How does an antibody grip a surface where acidic side chains flank a glycine-rich loop? Carboxylates are costly to bury without polar partners, and glycines offer little but backbone. This is the problem posed by our target, a barstar (barnase inhibitor) domain-containing protein from Rhizobiaceae.

Target sequence: MGVGRGLWLSVTRDCRTGMTATALTIDCHAIGDMDAFWERYVQAVGPENCVHFGRNLDALWDALSGGGPGWPDVEHLVFQHSNALLEMPDGDGAFLLQRLGDMASRLVHMKLELA

Starting antibody Fv: VH: QVQLVQSGAEVQKPGASVKVSCKASGYTFTDYYINWVRQATGQGLEWMGWMNFNSGYTGYAQKFQGRVTLTRNTSISTAYMELTSLRSEDTAVYYCATVGSEYGPIGRGLDYWGQGTLVTVSS VL: DIQLTQSPSSLSASVGDSVTITCRASQGIRKYLAWYQQRPGKVPEVLIYAASNLQSGVPSRFSGSGSGTDFTLTISSLQPEDVATYYCQKATNIPWTFGQGTRLEIK

Here is the predicted structure of the unmutated complex.
């Protein structure tokens, strides 16, 4: 059972026998630049699932929509405290939020939430 | 209606390379994933890889990592599959295929298939 | 990588029979499985997507069920044109692995 933010709580059987986690929450506090954002994502999804992940927004789209490297294998992906991303310099956070919002509106097999 | 038209049959020697083309028409989606699947005579289907045609981002089956390269020319709506270091067991029909859903590929089947390209590798 | 194992590898049945083909994934893939029919000399065609949804234009005698690791394709009231090899496919993350196939013949 997970505890608090940034933990994956929708516990399912994890023995590769037919059930997987239903949700993944990524806490956006203290993300200072795009490299930190990608590192937080990779750690949340699991580095073993991100071996060829490109760490850019096109790669993220292909992971979420196409099952490419970086695929989180969840029904619900939540970026918690996502407005904290606006603290990134140079408008990078605003651009990131816009792109994530666009993805959220286009995904049908899973829910992407900016909370 | 989406159509996928592939280049013609190839005969190659072991150690050579082959490049098969797949021209797409009738697509109305902004993103689509071209998949490559092969089938040796009397054998099952084997997924090789896919490419997002717009971004050029690729993913490959581990068996083919390092030998297969997927590329495209967006101005003529054509995808390419190049397989290097050919062996006799690479003799197969090679198909390009894609999903016909505006909702993306997850959970979907490959709705549209090219006619297939026979590649024969013999010494 | 997740493997798909189909059962049986081949079967023979009569027109009008009902047949069931199974596909087992080595790890859970939720509902993200497709079923294909490949008639002799033809390219594969999708029958079922997302485990249970009938592809447009496919006869209602085809149906699919299952989730997680265990999936079933059922063909009711078999017709002569159903002679084919049937494949399941994982349609989640790459690789988009196919099952080994099930050859169906009509007696």
């Amino acid at each position: 059972m997970g505890v608090g933010r940034g933990l994956w709580l929708s516990v399912t059987r994890d023995c590769r026998t037919g059930m997987t986690a239903t949700a993944l929450t990524i806490d956006c506090h203290a993300i200072g630049d795009m490299d930190a954002f990608w590192e937080r994502y990779v750690q949340a999804v699991g580095p073993e699932n991100c071996v060829h992940f490109g760490r850019n927004l096109d790669a993220l789209w292909d992971a979420l929509s196409g099952g490419g490297p970086g695929w989180p294998d969840v029904e619900h992906l939540v970026f918690q405290h996502s407005n904290a991303l606006l603290e990134m310099p140079d408008g990078d956070g605003a651009f990131l939020l816009q792109r994530l919002g666009d993805m959220a509106s286009r995904l049908v097999h899973m829910k992407l939430e900016l909370a | 209606q989406v159509q996928l038209v592939q280049s013609g049959a190839e005969v190659q020697k072991p150690g050579a390379s082959v490049k098969v083309s797949c021209k797409a028409s009738g697509y109305t989606f902004t993103d689509y994933y071209i998949n490559w699947v092969r089938q040796a005579t009397g054998q099952g289907l084997e997924w090789m890889g896919w490419m997002n045609f717009n971004s050029g981002y690729t993913g490959y089956a581990q068996k083919f990592q390092g030998r297969v390269t997927l590329t495209r020319n967006t101005s003529i709506s054509t995808a390419y599959m190049e397989l290097t270091s050919l062996r006799s067991e690479d003799t197969a029909v090679y198909y390009c295929a894609t999903v016909g859903s505006e909702y993306g590929p997850i959970g979907r089947g490959l709705d549209y298939w090219g006619q297939g390209t026979l590649v024969t590798v013999s010494s | 990588d997740i493997q798909l194992t189909q059962s049986p590898s081949s079967l023979s049945a009569s027109v009008g029979d009902s047949v069931t083909i199974t596909c087992r994934a080595s790890q859970g893939i939720r509902k993200y499985l497709a079923w294909y029919q490949q008639r002799p000399g033809k390219v594969p065609e999708v029958l079922i997507y997302a485990a249970s949804n009938l592809q447009s234009g496919v006869p209602s005698r085809f149906s699919g069920s299952g989730s997680g690791t265990d999936f079933t394709l059922t063909i009711s009231s078999l017709q002569p044109e159903d002679v084919a090899t049937y494949y399941c496919q994982k349609a989640t993350n790459i690789p988009w692995t196919f099952g080994q196939g099930t050859r169906l013949e009509i007696k």

All structures and changes in binding here are predicted, and none is measured. Numbering is sequential along each chain. Binder residues carry the prefix VH or VL, and residues without one belong to the target.

At the start, VH Tyr33, VH Asn52 and VH Ser55 hydrogen-bond to Asp62, on a target helix. Both chains meet the loop from Gly66 to Gly68, and VL Arg30 pairs with Asp73 and Glu75. Each mutant is made from the best design so far.

## Mutant 1: VH Y57L + VL N93Q

VH Tyr57, in CDR-H2, hydrogen-bonds to the backbone of His52 and Gly54 and rests against Ala59 and Asp62. VL Asn93, in CDR-L3, touches Gly67 and Trp71. Predicted affinity after these edits is improved, and both are carried forward.

VH Leu57 gives up the hydrogen bonds and lies along Asp58, Ala59 and Asp62, while VL Gln93 keeps only Trp71. That ring also gains VH Ile106 as a neighbour and loses VL Thr92, and VL Ile94 leaves Pro69. Leucine may fit the helix face better, but either edit could account for the gain.

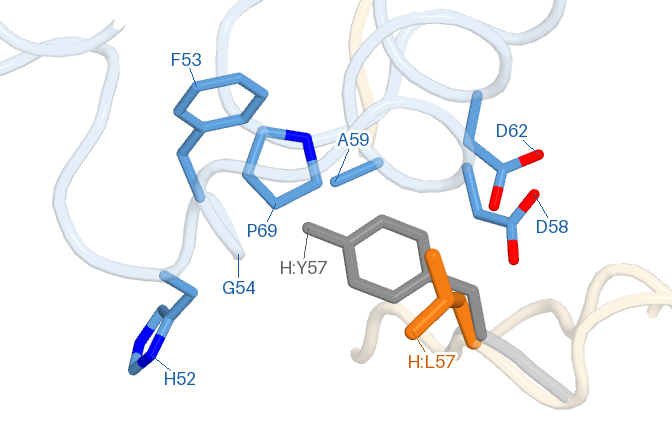
VH Y57L near His52, Gly54, Asp58, Ala59 and Asp62, with the old side chain gray, the new one orange and target residues blue. Here and below, any dashes link polar atoms that lie close in one sampled model; the description keeps to bonds found in a majority of the models.

## Mutant 2: VH D31Y + VH P105S

VH Asp31, in CDR-H1, makes a hydrogen bond to Trp61 and a salt bridge to Arg106. VH Pro105, in CDR-H3, sits against Ser65. Modelled binding moves downward relative to the best design so far, and the edits are dropped.

VH Tyr31 only grazes Arg106, and VH Leu57 loses Asp58 and Ala59. VH Ser105 and VH Ile106 gain backbone hydrogen bonds to Ser65, and VH Tyr103 reaches Arg106. These additions apparently fail to repay the cost of the pair, which may come from putting a bulky neutral ring beside the arginine.

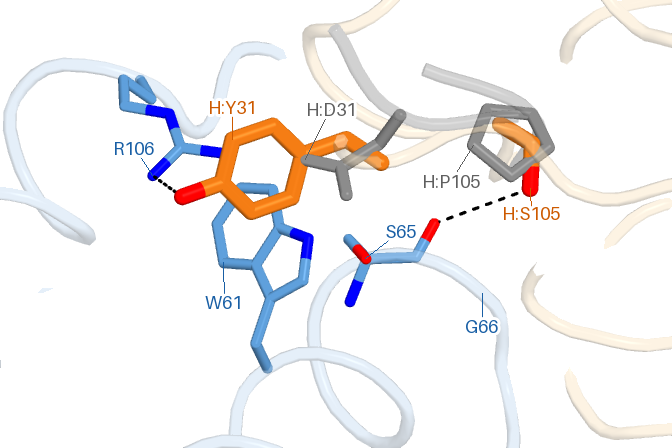
VH D31Y + VH P105S with Trp61, Ser65, Gly66 and Arg106.

## Mutant 3: VL W96H

VL Trp96, in CDR-L3, makes only glancing contact with Gly66. As I read the prediction, this edit is a gain for binding, and it is kept.

VL His96 hydrogen-bonds to the Gly66 backbone. Some packing is lost: VH Tyr33 with Gly66, VH Trp50 with Gly68, and VH Leu57 with Asp62. Since the edit comes alone, it earns the credit. The likely lesson is that exposed glycine backbone is better served by a well-placed polar partner than by a large ring nearby.

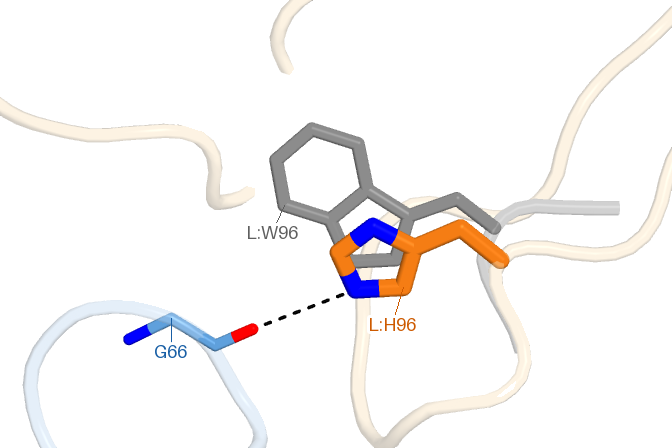
VL W96H beside Gly66.

## Mutant 4: VH D31Y + VH S55R

VH Asp31 still engages Trp61 and Arg106, and VH Ser55, in CDR-H2, touches Asp58. As a result of these edits, much predicted affinity is lost, and neither is retained.

The new contacts look attractive and do not explain the loss. VH Arg55 forms a salt bridge with Asp58, while VH Tyr31 lies against Trp61 and Ser65 and bonds to the Arg106 backbone. Both mutants containing VH D31Y fare worse, which casts suspicion on it without isolating it.

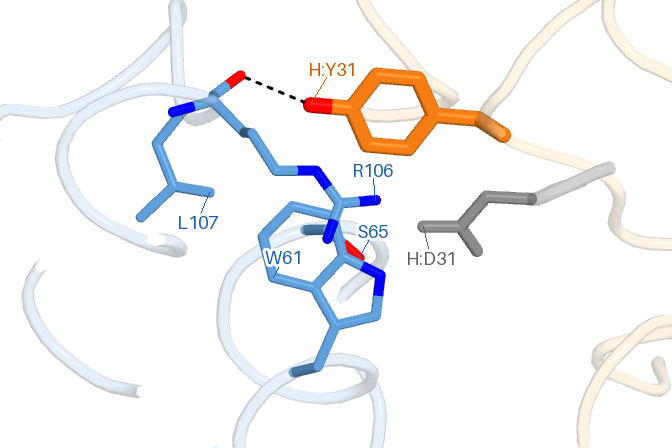
VH D31Y with Trp61, Ser65, Arg106 and Leu107.

## Mutant 5: VH N52G + VL I94L

VH Asn52, in CDR-H2, hydrogen-bonds to Asp62. VL Ile94, in CDR-L3, pairs backbone to backbone with Gly67. This mutant is predicted to bind far more weakly than the best design so far and is set aside.

No reliable bound structure emerges, so there are no new contacts to read. Glycine removes an amide partner of Asp62 and may loosen the loop, although the altered branching at VL 94 could also contribute.

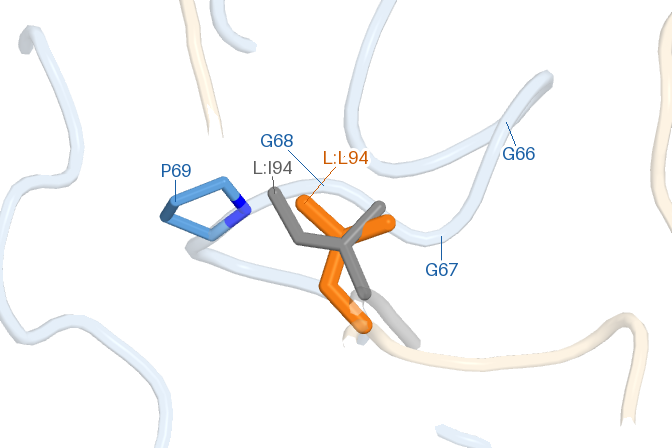
VL I94L beside Gly66, Gly67, Gly68 and Pro69.

## Mutant 6: VH P105A + VL A91I

VH Pro105 now rests on Gly66, whereas VL Ala91, in CDR-L3, has no lasting contact with the target. Computed affinity after this pair is improved, and both edits stay.

VH Ala105 makes a backbone hydrogen bond with Ser65. Nearby, the backbones of VH Ser101 and VH Glu102 bond to Trp61 and Arg106 respectively, and VH Tyr103 settles against Arg106. VH Asp31 lets go of both target residues, so its salt bridge seems dispensable.

Replacing proline frees a backbone NH and relaxes the loop's geometry, which plausibly helps. Serine makes a similar bond in mutant 2, where VH D31Y may mask a benefit. VL Ile91 still has no steady contact, but an indirect contribution remains possible.

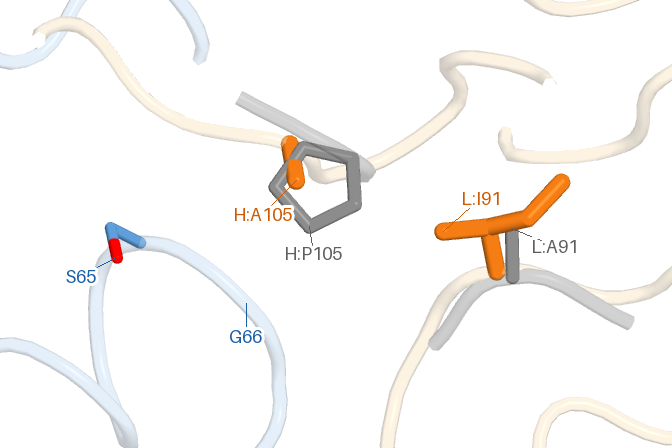
VH P105A + VL A91I with Ser65 and Gly66.

## Mutant 7: VL Y32W

VL Tyr32, in CDR-L1, hydrogen-bonds to the backbone of His109. Predicted binding moves neither clearly up nor down, so the tyrosine stays.

VL Trp32 leans against His109 without the hydrogen bond. The broader ring probably recovers in packing about what is lost with the hydroxyl.

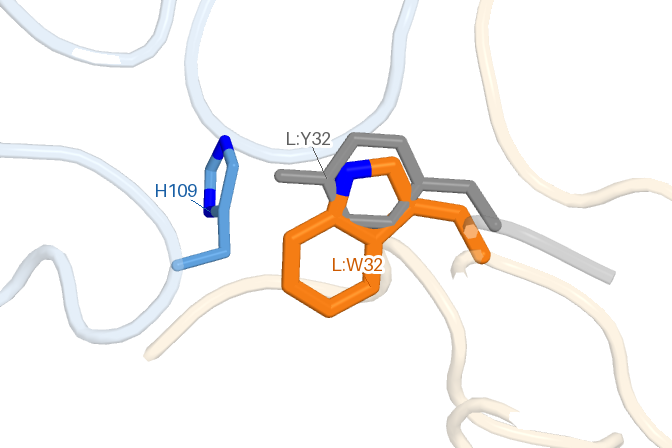
VL Y32W beside His109.

## Mutant 8: VH N52F + VL R30W

VH Asn52 touches and hydrogen-bonds to Asp62. VL Arg30, in CDR-L1, forms salt bridges with Asp73 and Glu75 and bonds to Thr22 and the Asp73 backbone. I read the prediction as a large loss for binding, and the pair is discarded.

The binder cannot be placed with confidence. Each edit puts a bulky aromatic group where a polar side chain serves a carboxylate, so either could leave target charge poorly compensated.

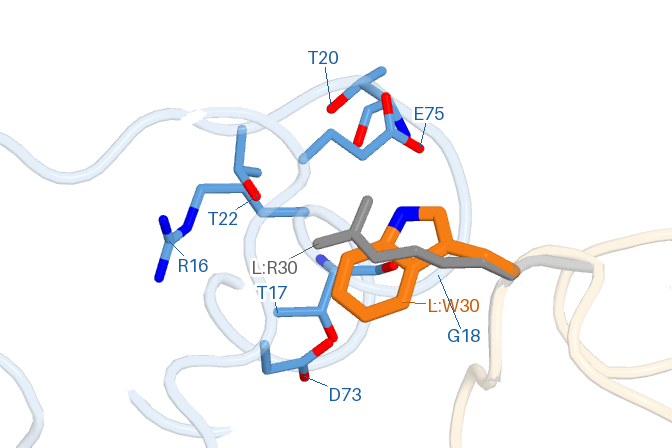
VL R30W laid onto the earlier design's pose, near Thr22, Asp73 and Glu75.

## Mutant 9: VH I106T + VL R30K

VH Ile106, in CDR-H3, nestles among Ser65, Gly66, Trp71 and His109 and shares a backbone hydrogen bond with Ser65. VL Arg30 holds Thr22, Asp73 and Glu75. With these edits, a great deal of modelled affinity is lost, and neither is kept.

The bound arrangement is uncertain, leaving only chemical inference. Threonine brings a hydroxyl into a partly aromatic niche. Lysine preserves the charge but lacks arginine's flat array of hydrogen-bond donors.

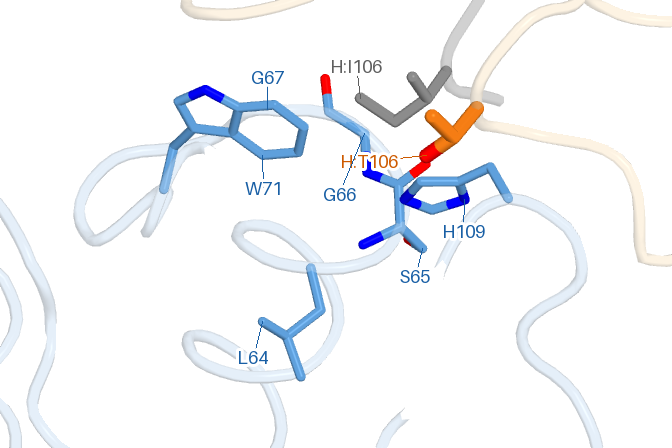
VH I106T laid onto the earlier design's pose, among Ser65, Gly66, Trp71 and His109.

## Mutant 10: VH I106L + VL Q93Y

VH Ile106, from its niche beside Ser65, and VL Gln93 both touch Trp71. The mutant is expected to bind much more weakly than the best design so far, which stands.

Again there is no dependable structure. Reshaping two neighbours of Trp71 at once may spoil the fit around its ring, but their effects cannot be separated.

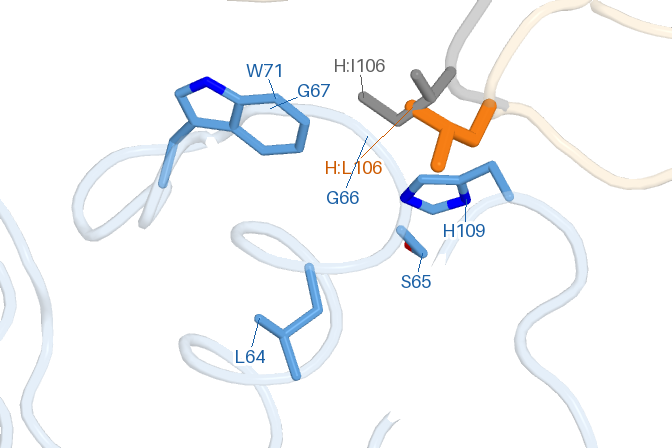
VH I106L superimposed on the earlier design's pose, with Ser65, Gly66, Trp71 and His109.

## Mutant 11: VH E102L + VH I106G

VH Glu102, in CDR-H3, bonds through its backbone to Arg106, and VH Ile106 fills the space by Trp71 and His109. Predicted affinity after these edits is sharply reduced, and both are dropped.

The modelling yields no trustworthy placement. Glycine probably leaves a cavity and a more flexible loop. Leucine could in principle keep the backbone bond at VH 102, but it removes a negative charge near Arg106.

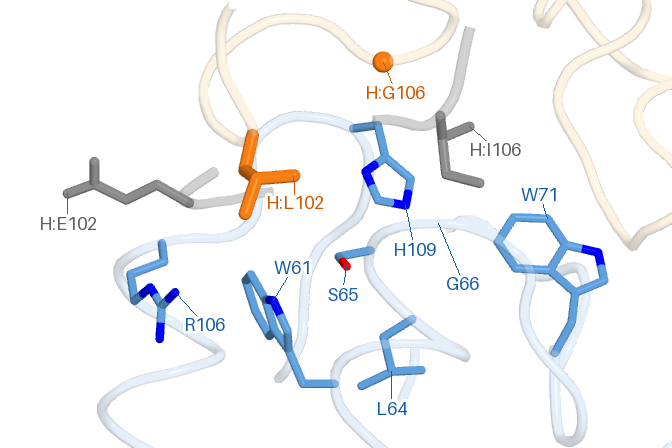
VH E102L + VH I106G laid onto the earlier design's pose, with Trp61, Ser65, Trp71, Arg106 and His109.

## Mutant 12: VH Y103T + VH I106L

VH Tyr103, in CDR-H3, lies against Arg106, while VH Ile106 spans Ser65, Gly66, Trp71 and His109. Computed binding moves steeply downward, so the best design so far is unchanged.

VH Thr103 touches Val108 instead and pairs with its backbone. VH Leu106 keeps the other contacts of isoleucine but misses His109, and VH Asn52 no longer packs against Asp62. Every replacement of VH Ile106 accompanies a large loss, suggesting that its exact shape matters, though each comes with a second edit.

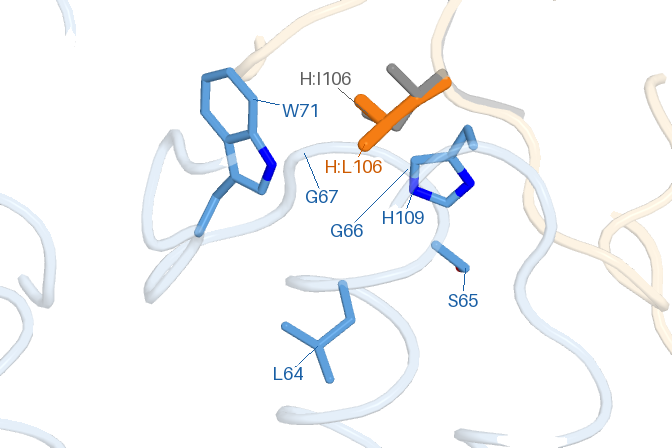
VH I106L among Ser65, Gly66, Trp71 and His109.

## Mutant 13: VH W50L + VH Y103M

VH Trp50, in CDR-H2, covers Gly66, and VH Tyr103 contacts Arg106. As I see it, the prediction marks a heavy loss for binding, and the edits are left behind.

The binder shifts on the target. VH Leu50 scarcely reaches Gly66, VH Met103 meets Val108, and VH Ser101 loses its bond to Trp61. Flat rings suit both glycine backbone and arginine side chains, so either ring may help seat the binder.

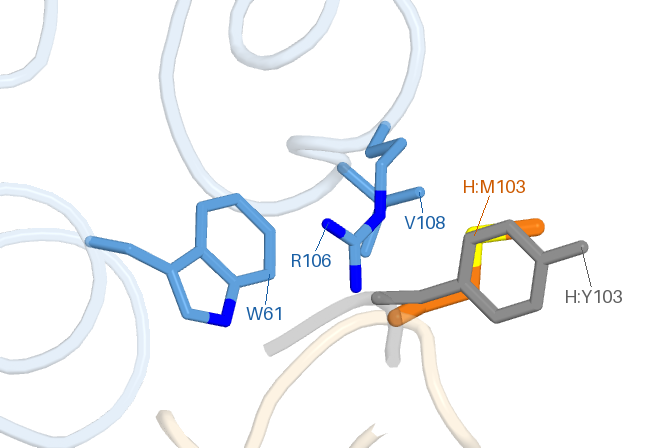
VH Y103M with Trp61, Arg106 and Val108.

## Mutant 14: VH W50T

Here VH Trp50, lying over Gly66, is changed alone. As a result, much of the predicted affinity is lost, and tryptophan is retained.

No convincing complex is obtained, but the single edit ties the loss to this position. Threonine, like leucine before it, is probably too small to replace the indole, whether against the glycine loop or as a support for neighbouring binder residues.

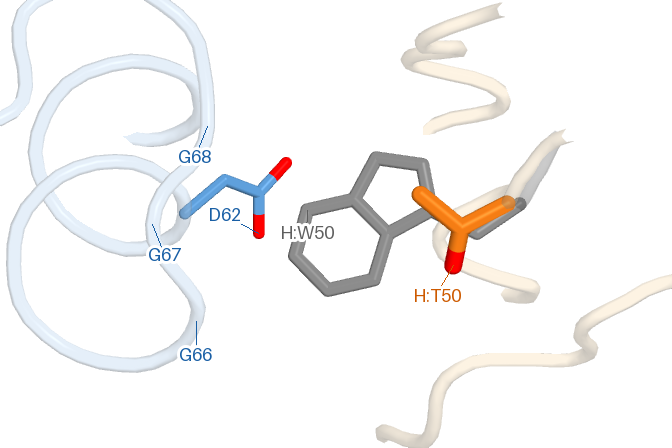
VH W50T laid onto the earlier design's pose, near Asp62, Gly66, Gly67 and Gly68.

## The resulting design

The best design overall is mutant 6, which carries VH Y57L + VH P105A + VL A91I + VL N93Q + VL W96H. It is predicted to bind far better than the start, and its interface is modelled with confidence.

Final sequence: VH: QVQLVQSGAEVQKPGASVKVSCKASGYTFTDYYINWVRQATGQGLEWMGWMNFNSGLTGYAQKFQGRVTLTRNTSISTAYMELTSLRSEDTAVYYCATVGSEYGAIGRGLDYWGQGTLVTVSS VL: DIQLTQSPSSLSASVGDSVTITCRASQGIRKYLAWYQQRPGKVPEVLIYAASNLQSGVPSRFSGSGSGTDFTLTISSLQPEDVATYYCQKITQIPHTFGQGTRLEIK

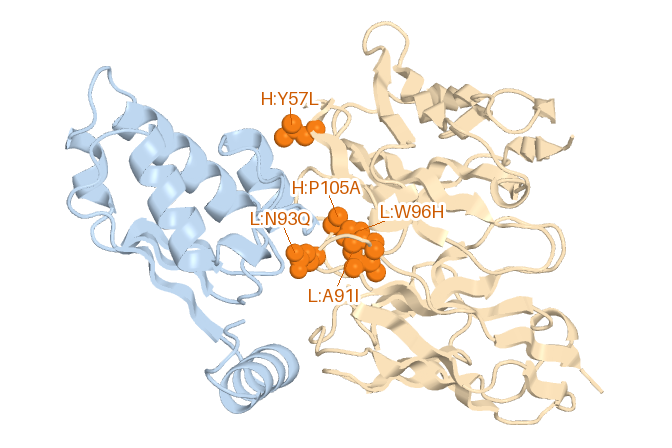
The whole final complex, with the target pale blue, the binder pale orange and side chains that differ from the start as orange spheres.

## What this target wants

The predictions favor a binder that covers the stretch from Ser65 to Gly67 and hydrogen-bonds to its backbone. The clearest evidence supports a broad aromatic ring at VH 50 and a polar histidine at VL 96. Paired edits suggest isoleucine at VH 106, a small non-proline residue at VH 105, tyrosine at VH 103, and leucine at VH 57 together with glutamine at VL 93. Either tyrosine or tryptophan serves at VL 32.

At the acidic flanks, the predictions favor keeping polar partners: VH Tyr33 and VH Asn52 for Asp62, and VL Arg30 for Asp73 and Glu75. They argue against shrinking VH Trp50 and, less directly, against reshaping VH Ile106, placing tyrosine at VH 31, or trading the carboxylates' partners for hydrophobic bulk.